Biochemist: A phenylalanine stands out among the leucines and basic residues of this mostly helical site on small ribosomal subunit protein uS15 from Fusobacterium nucleatum.

The target reads: MRTKAEIIKEFGKSEADTGSTEVQIALLTEKINHLTEHLRVHKKDFHSRLGLLKMVGQRKRLLAYLTKKDLEGYRALIAKLGIRK

The starting minibinder, 94 residues long, reads: SAEERFAATAKVLKSYLREDLGVEGITDAEVQSLLDLGIKLGKEAYKNGTLDEEADKWVDSILKILGLDPNDEDTIDYLKQIFIIIHDVIADNQ

Folding the sequences together gives this model.
């Protein structure tokens, strides 16, 4: 799992960019991928599965915002993160 | 407990409907009614081994009742995951 600092460096506008929409989406995607792998082993972990669904919803809201704010930024980001269109 | 798990699931469902899908004005009672339907169908799915059929029924009912797009694959997938949680809570409570 990549660190928060690594994600900010790759997706942020600067190394101090901790709150941009792109950084938040990238951080959520890293957490979602990690938790998805955890649940492949620990299939009956109820709290983690609900947490995953909460993060998926949060990411969906941010992606919708980014689409309206910066469509080309959205397209670049989903391609870079491997998120289904 | 199963009751606590269902309550937590209802909270996630309510948040998704209101915040992610923009279903304004949905009440706690309406969310609970949708969850109760999910529990009923989840019991049938567990009893009969018909998870996919009952999940489709539940998702289709929600989309119809709330006037949501029946072709929104992301919403369909999300709701199916909630139904799987409902079913698993039922299965674990046996």
């Amino acid at each position: 799992m990549r660190t928060k600092a690594e994600i900010i460096k790759e997706f942020g506008k600067s190394e101090a960019d901790t709150g941009s929409t792109e950084v938040q989406i990238a951080l959520l995607t890293e957490k979602i991928n990690h938790l998805t792998e955890h649940l492949r082993v620990h299939k009956k972990d109820f709290h983690s599965r609900l947490g995953l669904l909460k993060m998926v919803g949060q990411r969906k809201r941010l992606l919708a915002y980014l689409t309206k704010k910066d469509l080309e930024g959205y397209r670049a980001l989903i391609a870079k993160l491997g998120i289904r269109k | 407990s199963a009751e606590e798990r269902f309550a937590a699931t209802a909270k996630v469902l309510k948040s998704y409907l209101r915040e992610d899908l923009g279903v304004e004005g949905i009440t706690d009672a309406e969310v609970q009614s949708l969850l109760d339907l999910g529990i009923k169908l989840g019991k049938e799915a567990y009893k009969n081994g018909t998870l996919d059929e009952e999940a489709d029924k539940w998702v289709d009912s929600i989309l119809k009742i709330l006037g949501l797009d029946p072709n929104d694959e992301d919403t369909i997938d999300y709701l199916k995951q909630i139904f799987i949680i409902i079913h698993d809570v039922i299965a674990d409570n046996q």

Structural biologist: Every structure and outcome here is computed, not measured. Each binder mutant is built on the best design so far, the reference, and judged against it.

Biochemist: Could D74S with I85V weaken the interaction?

Structural biologist: Yes, it is predicted to. Binder I85 lies against target F46, R49 and L50, while D74 has no steady partner. Valine may fill that space less well, but the mutant has no reliable pose to check.

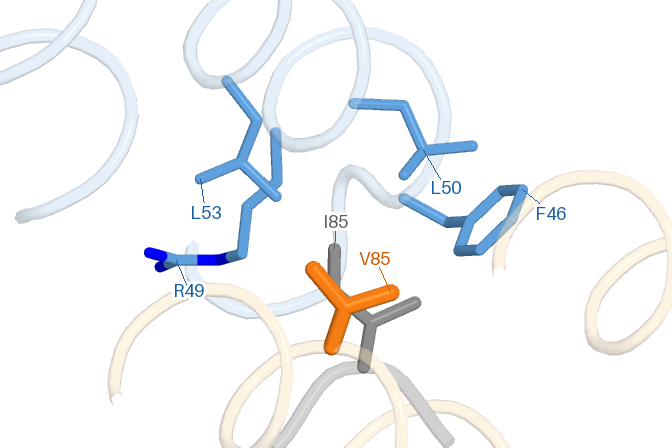
I85V near target F46, R49 and L50, with the old side chain gray, the new one orange and target residues blue. Here and below, any dashes link polar atoms that lie close in one sampled model; the description keeps to bonds found in a majority of the models.

Biochemist: Should Y78L be avoided?

Structural biologist: Not necessarily; it is predicted to be neutral. Tyrosine contacts target L53 and V56 and hydrogen-bonds to the L53 backbone, whereas leucine only grazes them. New contacts from binder D72, D74 and T75 to target K60 may compensate. The reference stays.

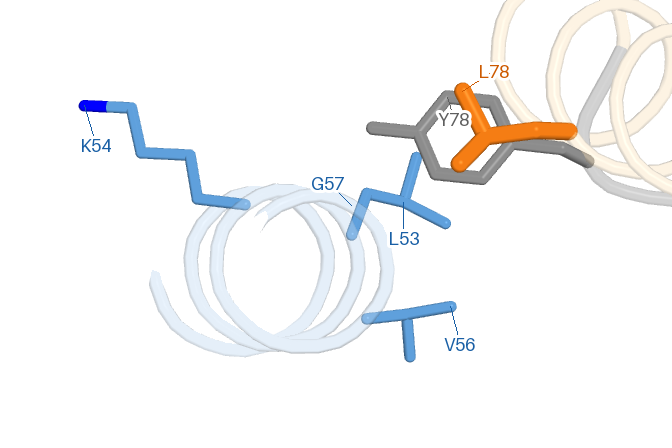
Y78L beside target L53, V56 and G57.

Biochemist: Is D20T a gain-of-affinity mutation?

Structural biologist: Yes, predicted affinity improves greatly, making this the reference. Threonine trades a salt bridge with target R61 for hydrogen bonds to R61 and the G57 backbone. Target K60 also gains contacts with binder T20, Y16 and D74. A neutral hydroxyl probably suits the exposed backbone at glycine better than a carboxylate does.

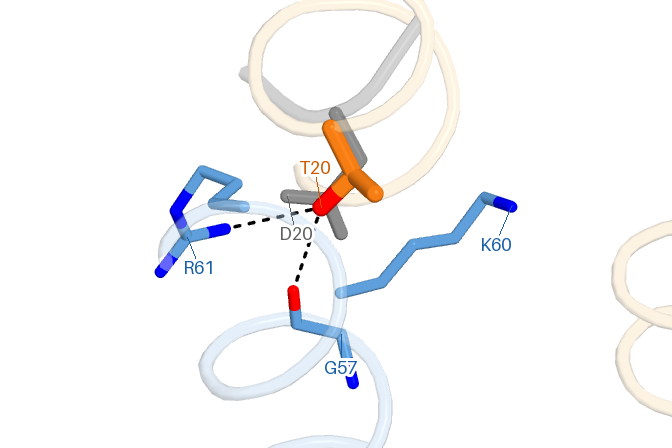
D20T beside target G57, K60 and R61.

Biochemist: Evaluate Y16A with D74F: better, worse or equivalent?

Structural biologist: A far worse binder by prediction, with no dependable pose. The pair removes a ring resting on target G57 and K60 and a salt bridge to K60. Either loss could matter.

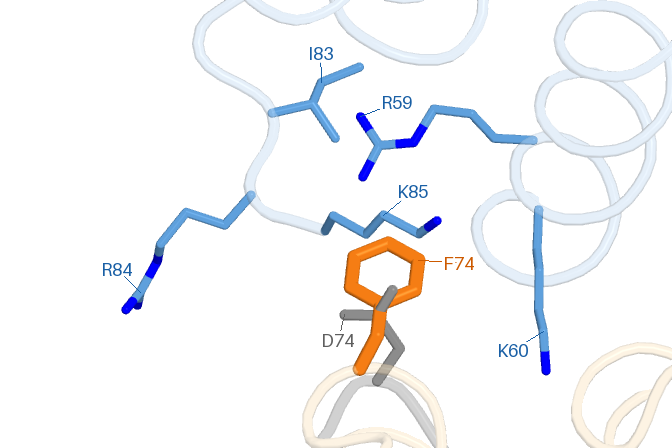
D74F near target R59, K60 and K85.

Biochemist: Could A8V with V12S weaken binding?

Structural biologist: Yes, the predicted loss is large. V8 sits closer against target F46 and L50, but S12 gives up valine's packing against L50 and K54. Binder Y78 also loses its backbone hydrogen bond. The mutations' effects can't be separated.

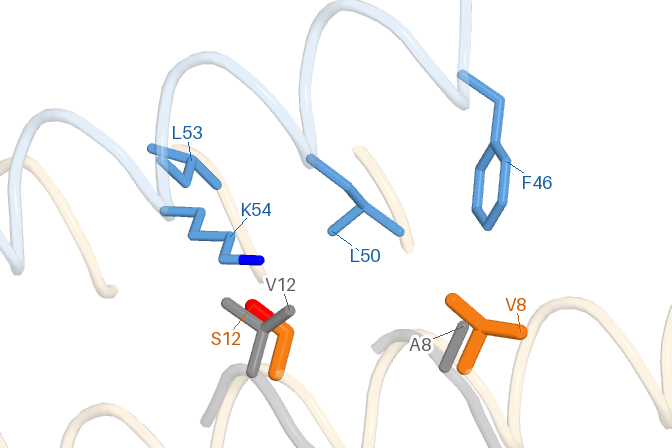
A8V and V12S beside target F46, L50 and K54.

Biochemist: Should T20Y with D92W be avoided?

Structural biologist: Not necessarily; modelled binding is similar. Y20 exchanges threonine's hydrogen bonds for packing against target V56 and K60, while position 92 goes from skimming K44 to leaning on F46. The pose shifts, and gains may offset losses. Neither mutation is kept.

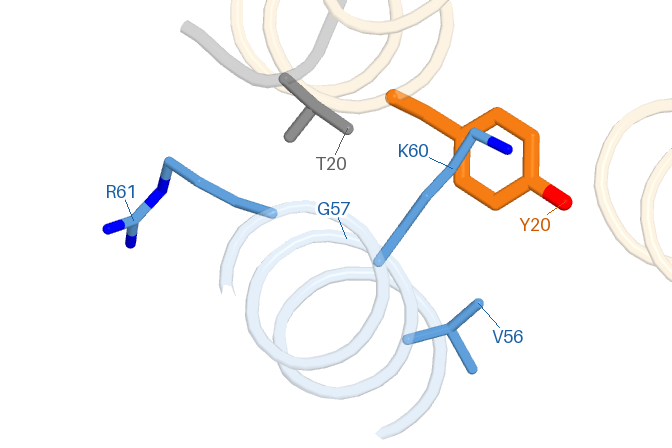
T20Y beside target V56, G57, K60 and R61.

Biochemist: Does E19Y with Y78M gain affinity?

Structural biologist: No, predicted affinity is about unchanged, and the reference stands. Y19 loses the salt bridge to target R61, though binder D88 gains one to R49. Methionine still covers target L53 and V56, again suggesting that tyrosine's hydrogen bond is dispensable.

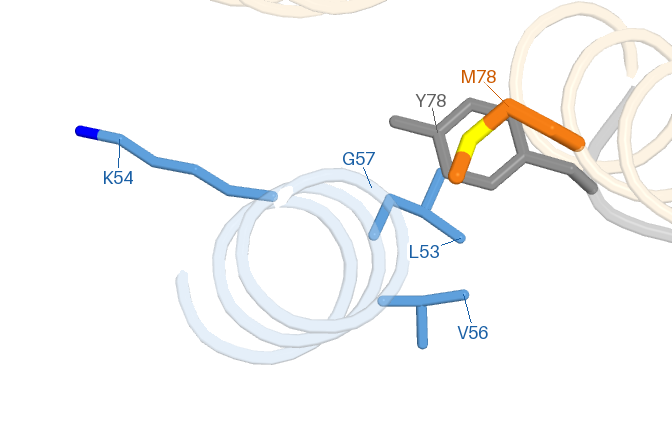
Y78M beside target L53 and V56.

Biochemist: How does A8W rank: better, worse or equivalent?

Structural biologist: Far worse in predicted binding. Alanine just brushes target F46 and L50, while tryptophan presses against F46 and H47. The added contact doesn't explain the drop, though the space may suit only a small residue.

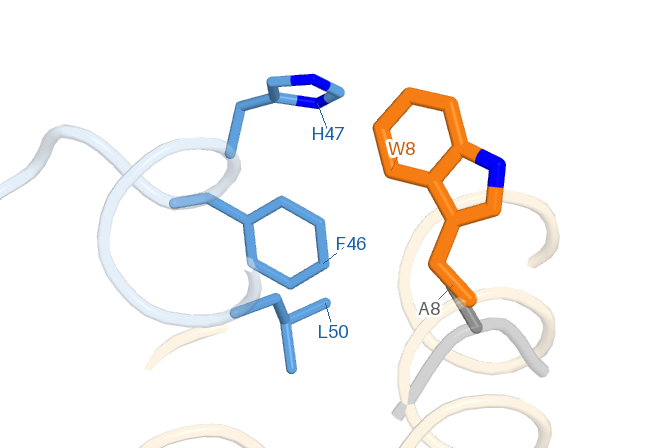
A8W beside target F46, H47 and L50.

Biochemist: Could E19D with I84E weaken the interaction?

Structural biologist: Unlikely; it is predicted to strengthen it, and both mutations join the reference. D19 loses the salt bridge to target R61, E84 comes just within reach of R49, and binder D88 forms a salt bridge with R49. Extra negative charge near that arginine may help.

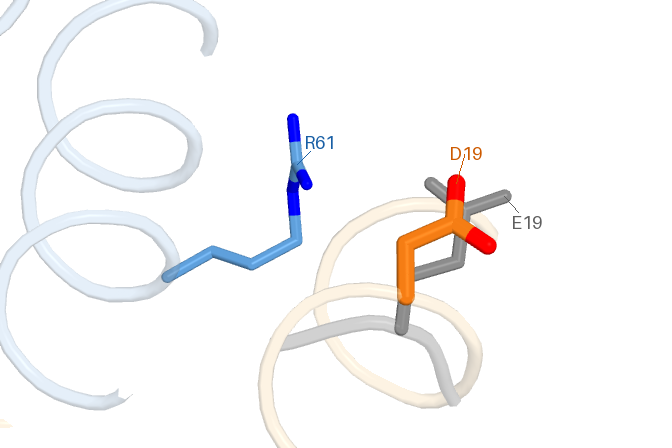
E19D beside target R61.

Biochemist: Should D19A be avoided?

Structural biologist: Yes, predicted binding drops sharply. Both side chains only graze target R61, so the contacts don't explain it.

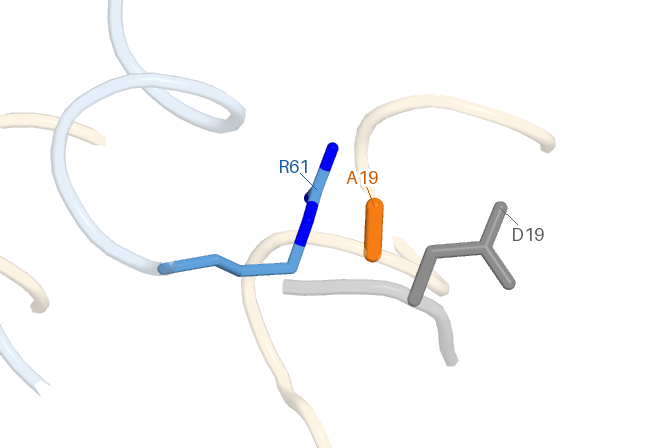
D19A near target R61, with the old binder laid onto the new pose.

Biochemist: Does D72L with I85A raise affinity?

Structural biologist: No, computed affinity falls steeply, and no trustworthy pose emerges. Binder D72, in a loop, hardly reaches target K60, whereas I85 sits against F46, R49 and L50. Losing that hydrophobic bulk is the likelier cause, though it isn't isolated.

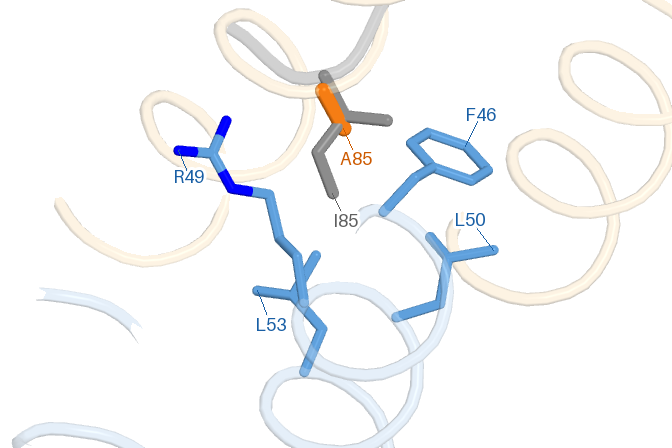
I85A near target F46, R49 and L50.

Biochemist: Evaluate A8V with T75E: better, worse or equivalent?

Structural biologist: A much worse predicted binder. V8 reaches target L50 as well as F46. E75 forms a salt bridge with target K60, but binder D74 and Y16 lose their hold on it. Crowding at position 8 and competition for the lysine are both plausible.

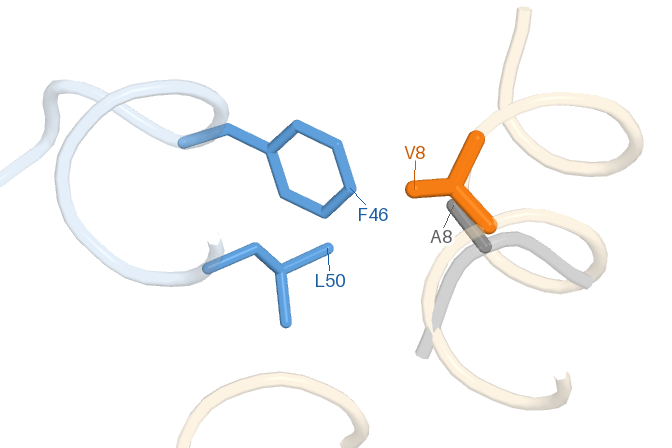
A8V beside target F46 and L50.

Biochemist: Could going back with D19E weaken binding?

Structural biologist: Unlikely; it is expected to stay similar, and D19 remains. Either acid only skims target R61. This suggests that I84E supplies the earlier gain.

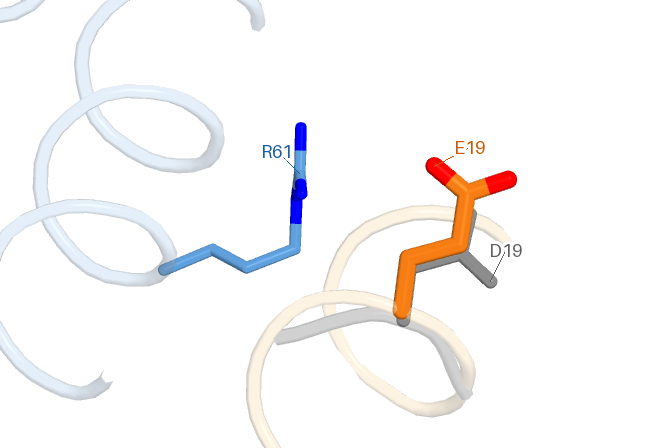
D19E beside target R61.

Biochemist: Should D19L with E84F be avoided?

Structural biologist: Yes, modelled binding drops. Leucine makes fuller contact with target R61, while F84, like the glutamate, stays at the fringe of R49. Removing acids near these arginines may cost longer-range attraction.

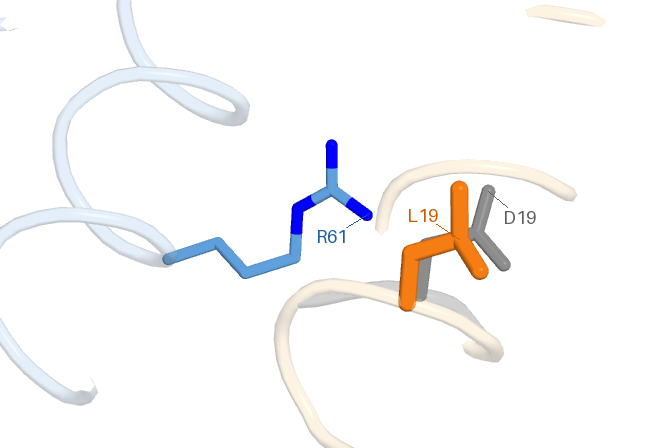
D19L beside target R61.

Biochemist: Is R5I with D74W a gain-of-affinity pair?

Structural biologist: Yes, predicted affinity improves, and this becomes the reference. I5 keeps contact with target F46 and adds H47. W74 replaces the salt bridge to target K60 with packing across V56 and K60, while binder Y16 loses contact with G57 and K60. Broader nonpolar contact may help, but neither mutation can claim the credit alone.

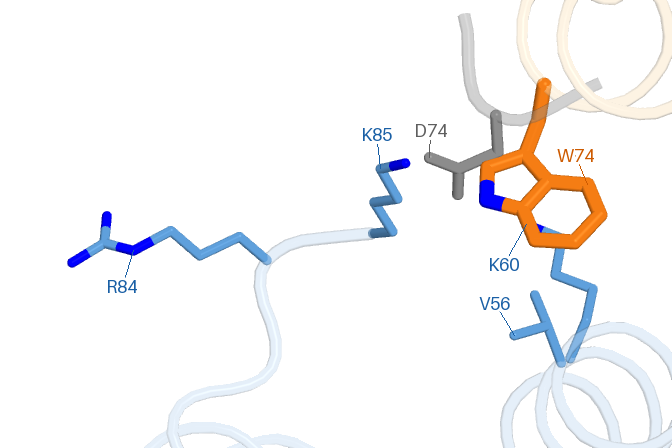
D74W near target V56, K60 and K85.

Biochemist: Is W74Y better, worse or equivalent?

Structural biologist: Equivalent by prediction, so W74 stays. Tyrosine still lies against target K60 and hydrogen-bonds to the V56 backbone, perhaps making up for its smaller ring.

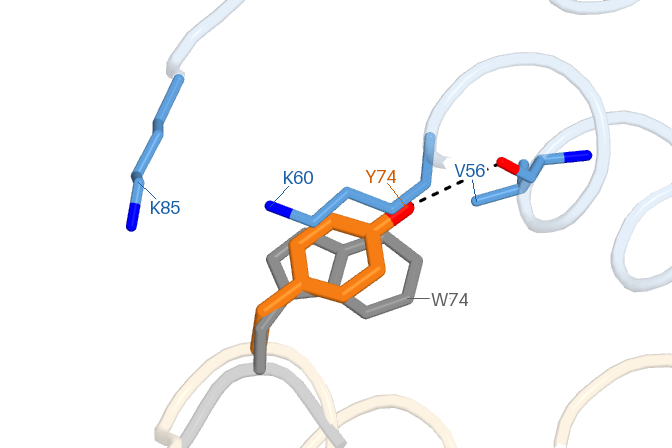
W74Y near target V56, K60 and K85.

Biochemist: Could D19E with I85L weaken the interaction?

Structural biologist: Unlikely; computed binding is similar, and the reference holds. Position 19 still just brushes target R61. Leucine keeps contact with target R49 and L50 but not L53, so similar hydrophobic bulk seems sufficient.

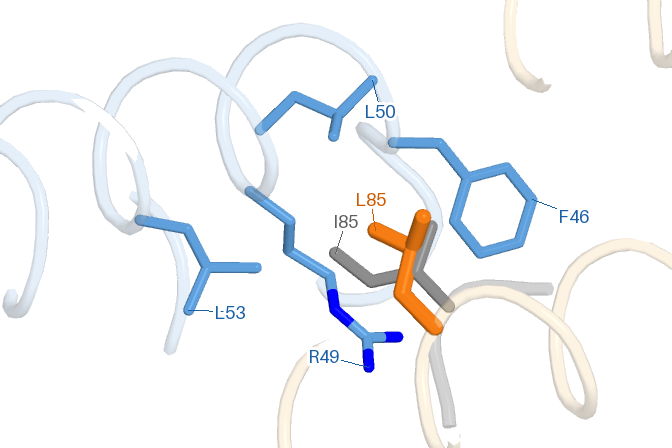
I85L beside target R49, L50 and L53.

Biochemist: Should D19T with Y78S be avoided?

Structural biologist: Yes, predicted binding falls a long way. Serine loses tyrosine's contacts with target L53, V56 and G57, and binder T20 loses its hydrogen bond to G57. Lost packing is a likely cause, but T19 could contribute despite settling against target R61.

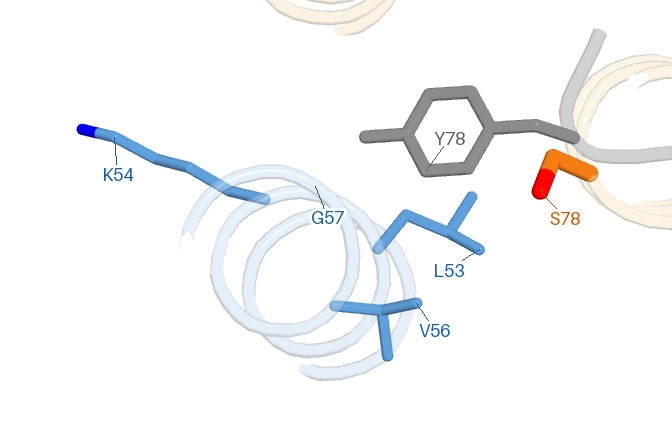
Y78S near target L53, V56 and G57.

Biochemist: Does W74E gain affinity?

Structural biologist: No, predicted affinity is about the same. Glutamate gives up target V56 but forms a salt bridge with K60, and binder Y16 returns to G57 and K60. Charge pairing apparently can stand in for the ring.

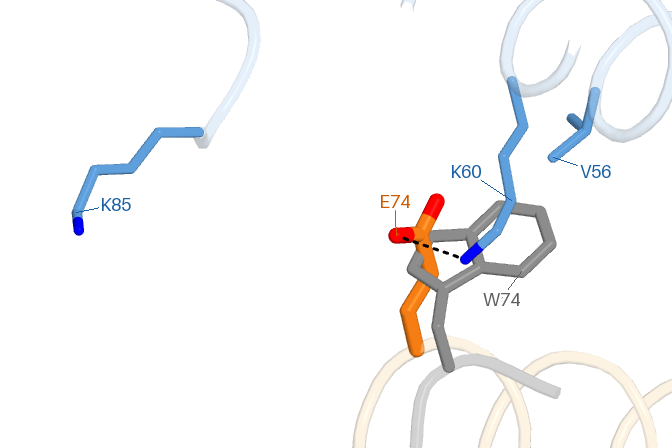
W74E near target V56, K60 and K85.

Biochemist: Which design is best overall?

Structural biologist: The reference carrying R5I, E19D, D20T, D74W and I84E. It is predicted to bind far better than the start, with a confidently modelled interface.

Its sequence is: SAEEIFAATAKVLKSYLRDTLGVEGITDAEVQSLLDLGIKLGKEAYKNGTLDEEADKWVDSILKILGLDPNDEWTIDYLKQIFEIIHDVIADNQ

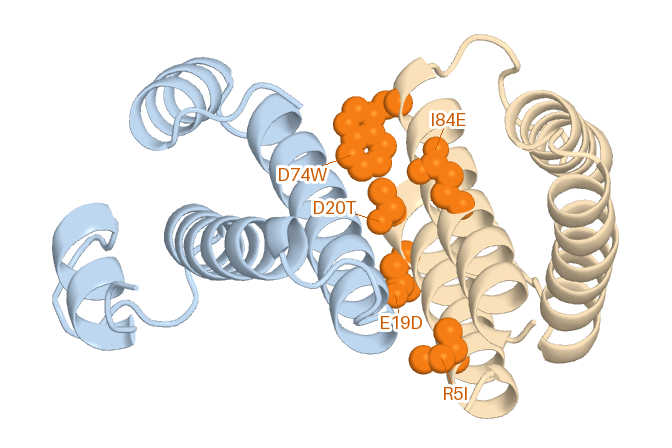
The final complex, with the target pale blue, the binder pale orange and side chains that differ from the start as orange spheres.

Biochemist: So what does this target want from a binder?

Structural biologist: The predictions favor nonpolar cover from the binder's first and fourth helices. I5 and V89 meet target F46, V12 and I85 meet L50 and L53, and Y78 spans L53 to G57. Binder position 78 accepts leucine or methionine, and 85 accepts leucine. The clearest single gain is threonine in place of aspartate at 20, where it hydrogen-bonds to the target's G57 backbone.

Around that core, they favor acids facing the target's basic residues: E84 and D88 near R49, D92 at K44, and either acid at 19 near R61, although tyrosine there is tolerated in one pair. At 74, tryptophan, tyrosine and glutamate serve target K60 about equally.

They argue against enlarging binder A8 or putting alanine at 19. Shrinking binder V12, Y16 or I85, or cutting Y78 to serine, also looks risky, though that evidence comes only from paired mutations.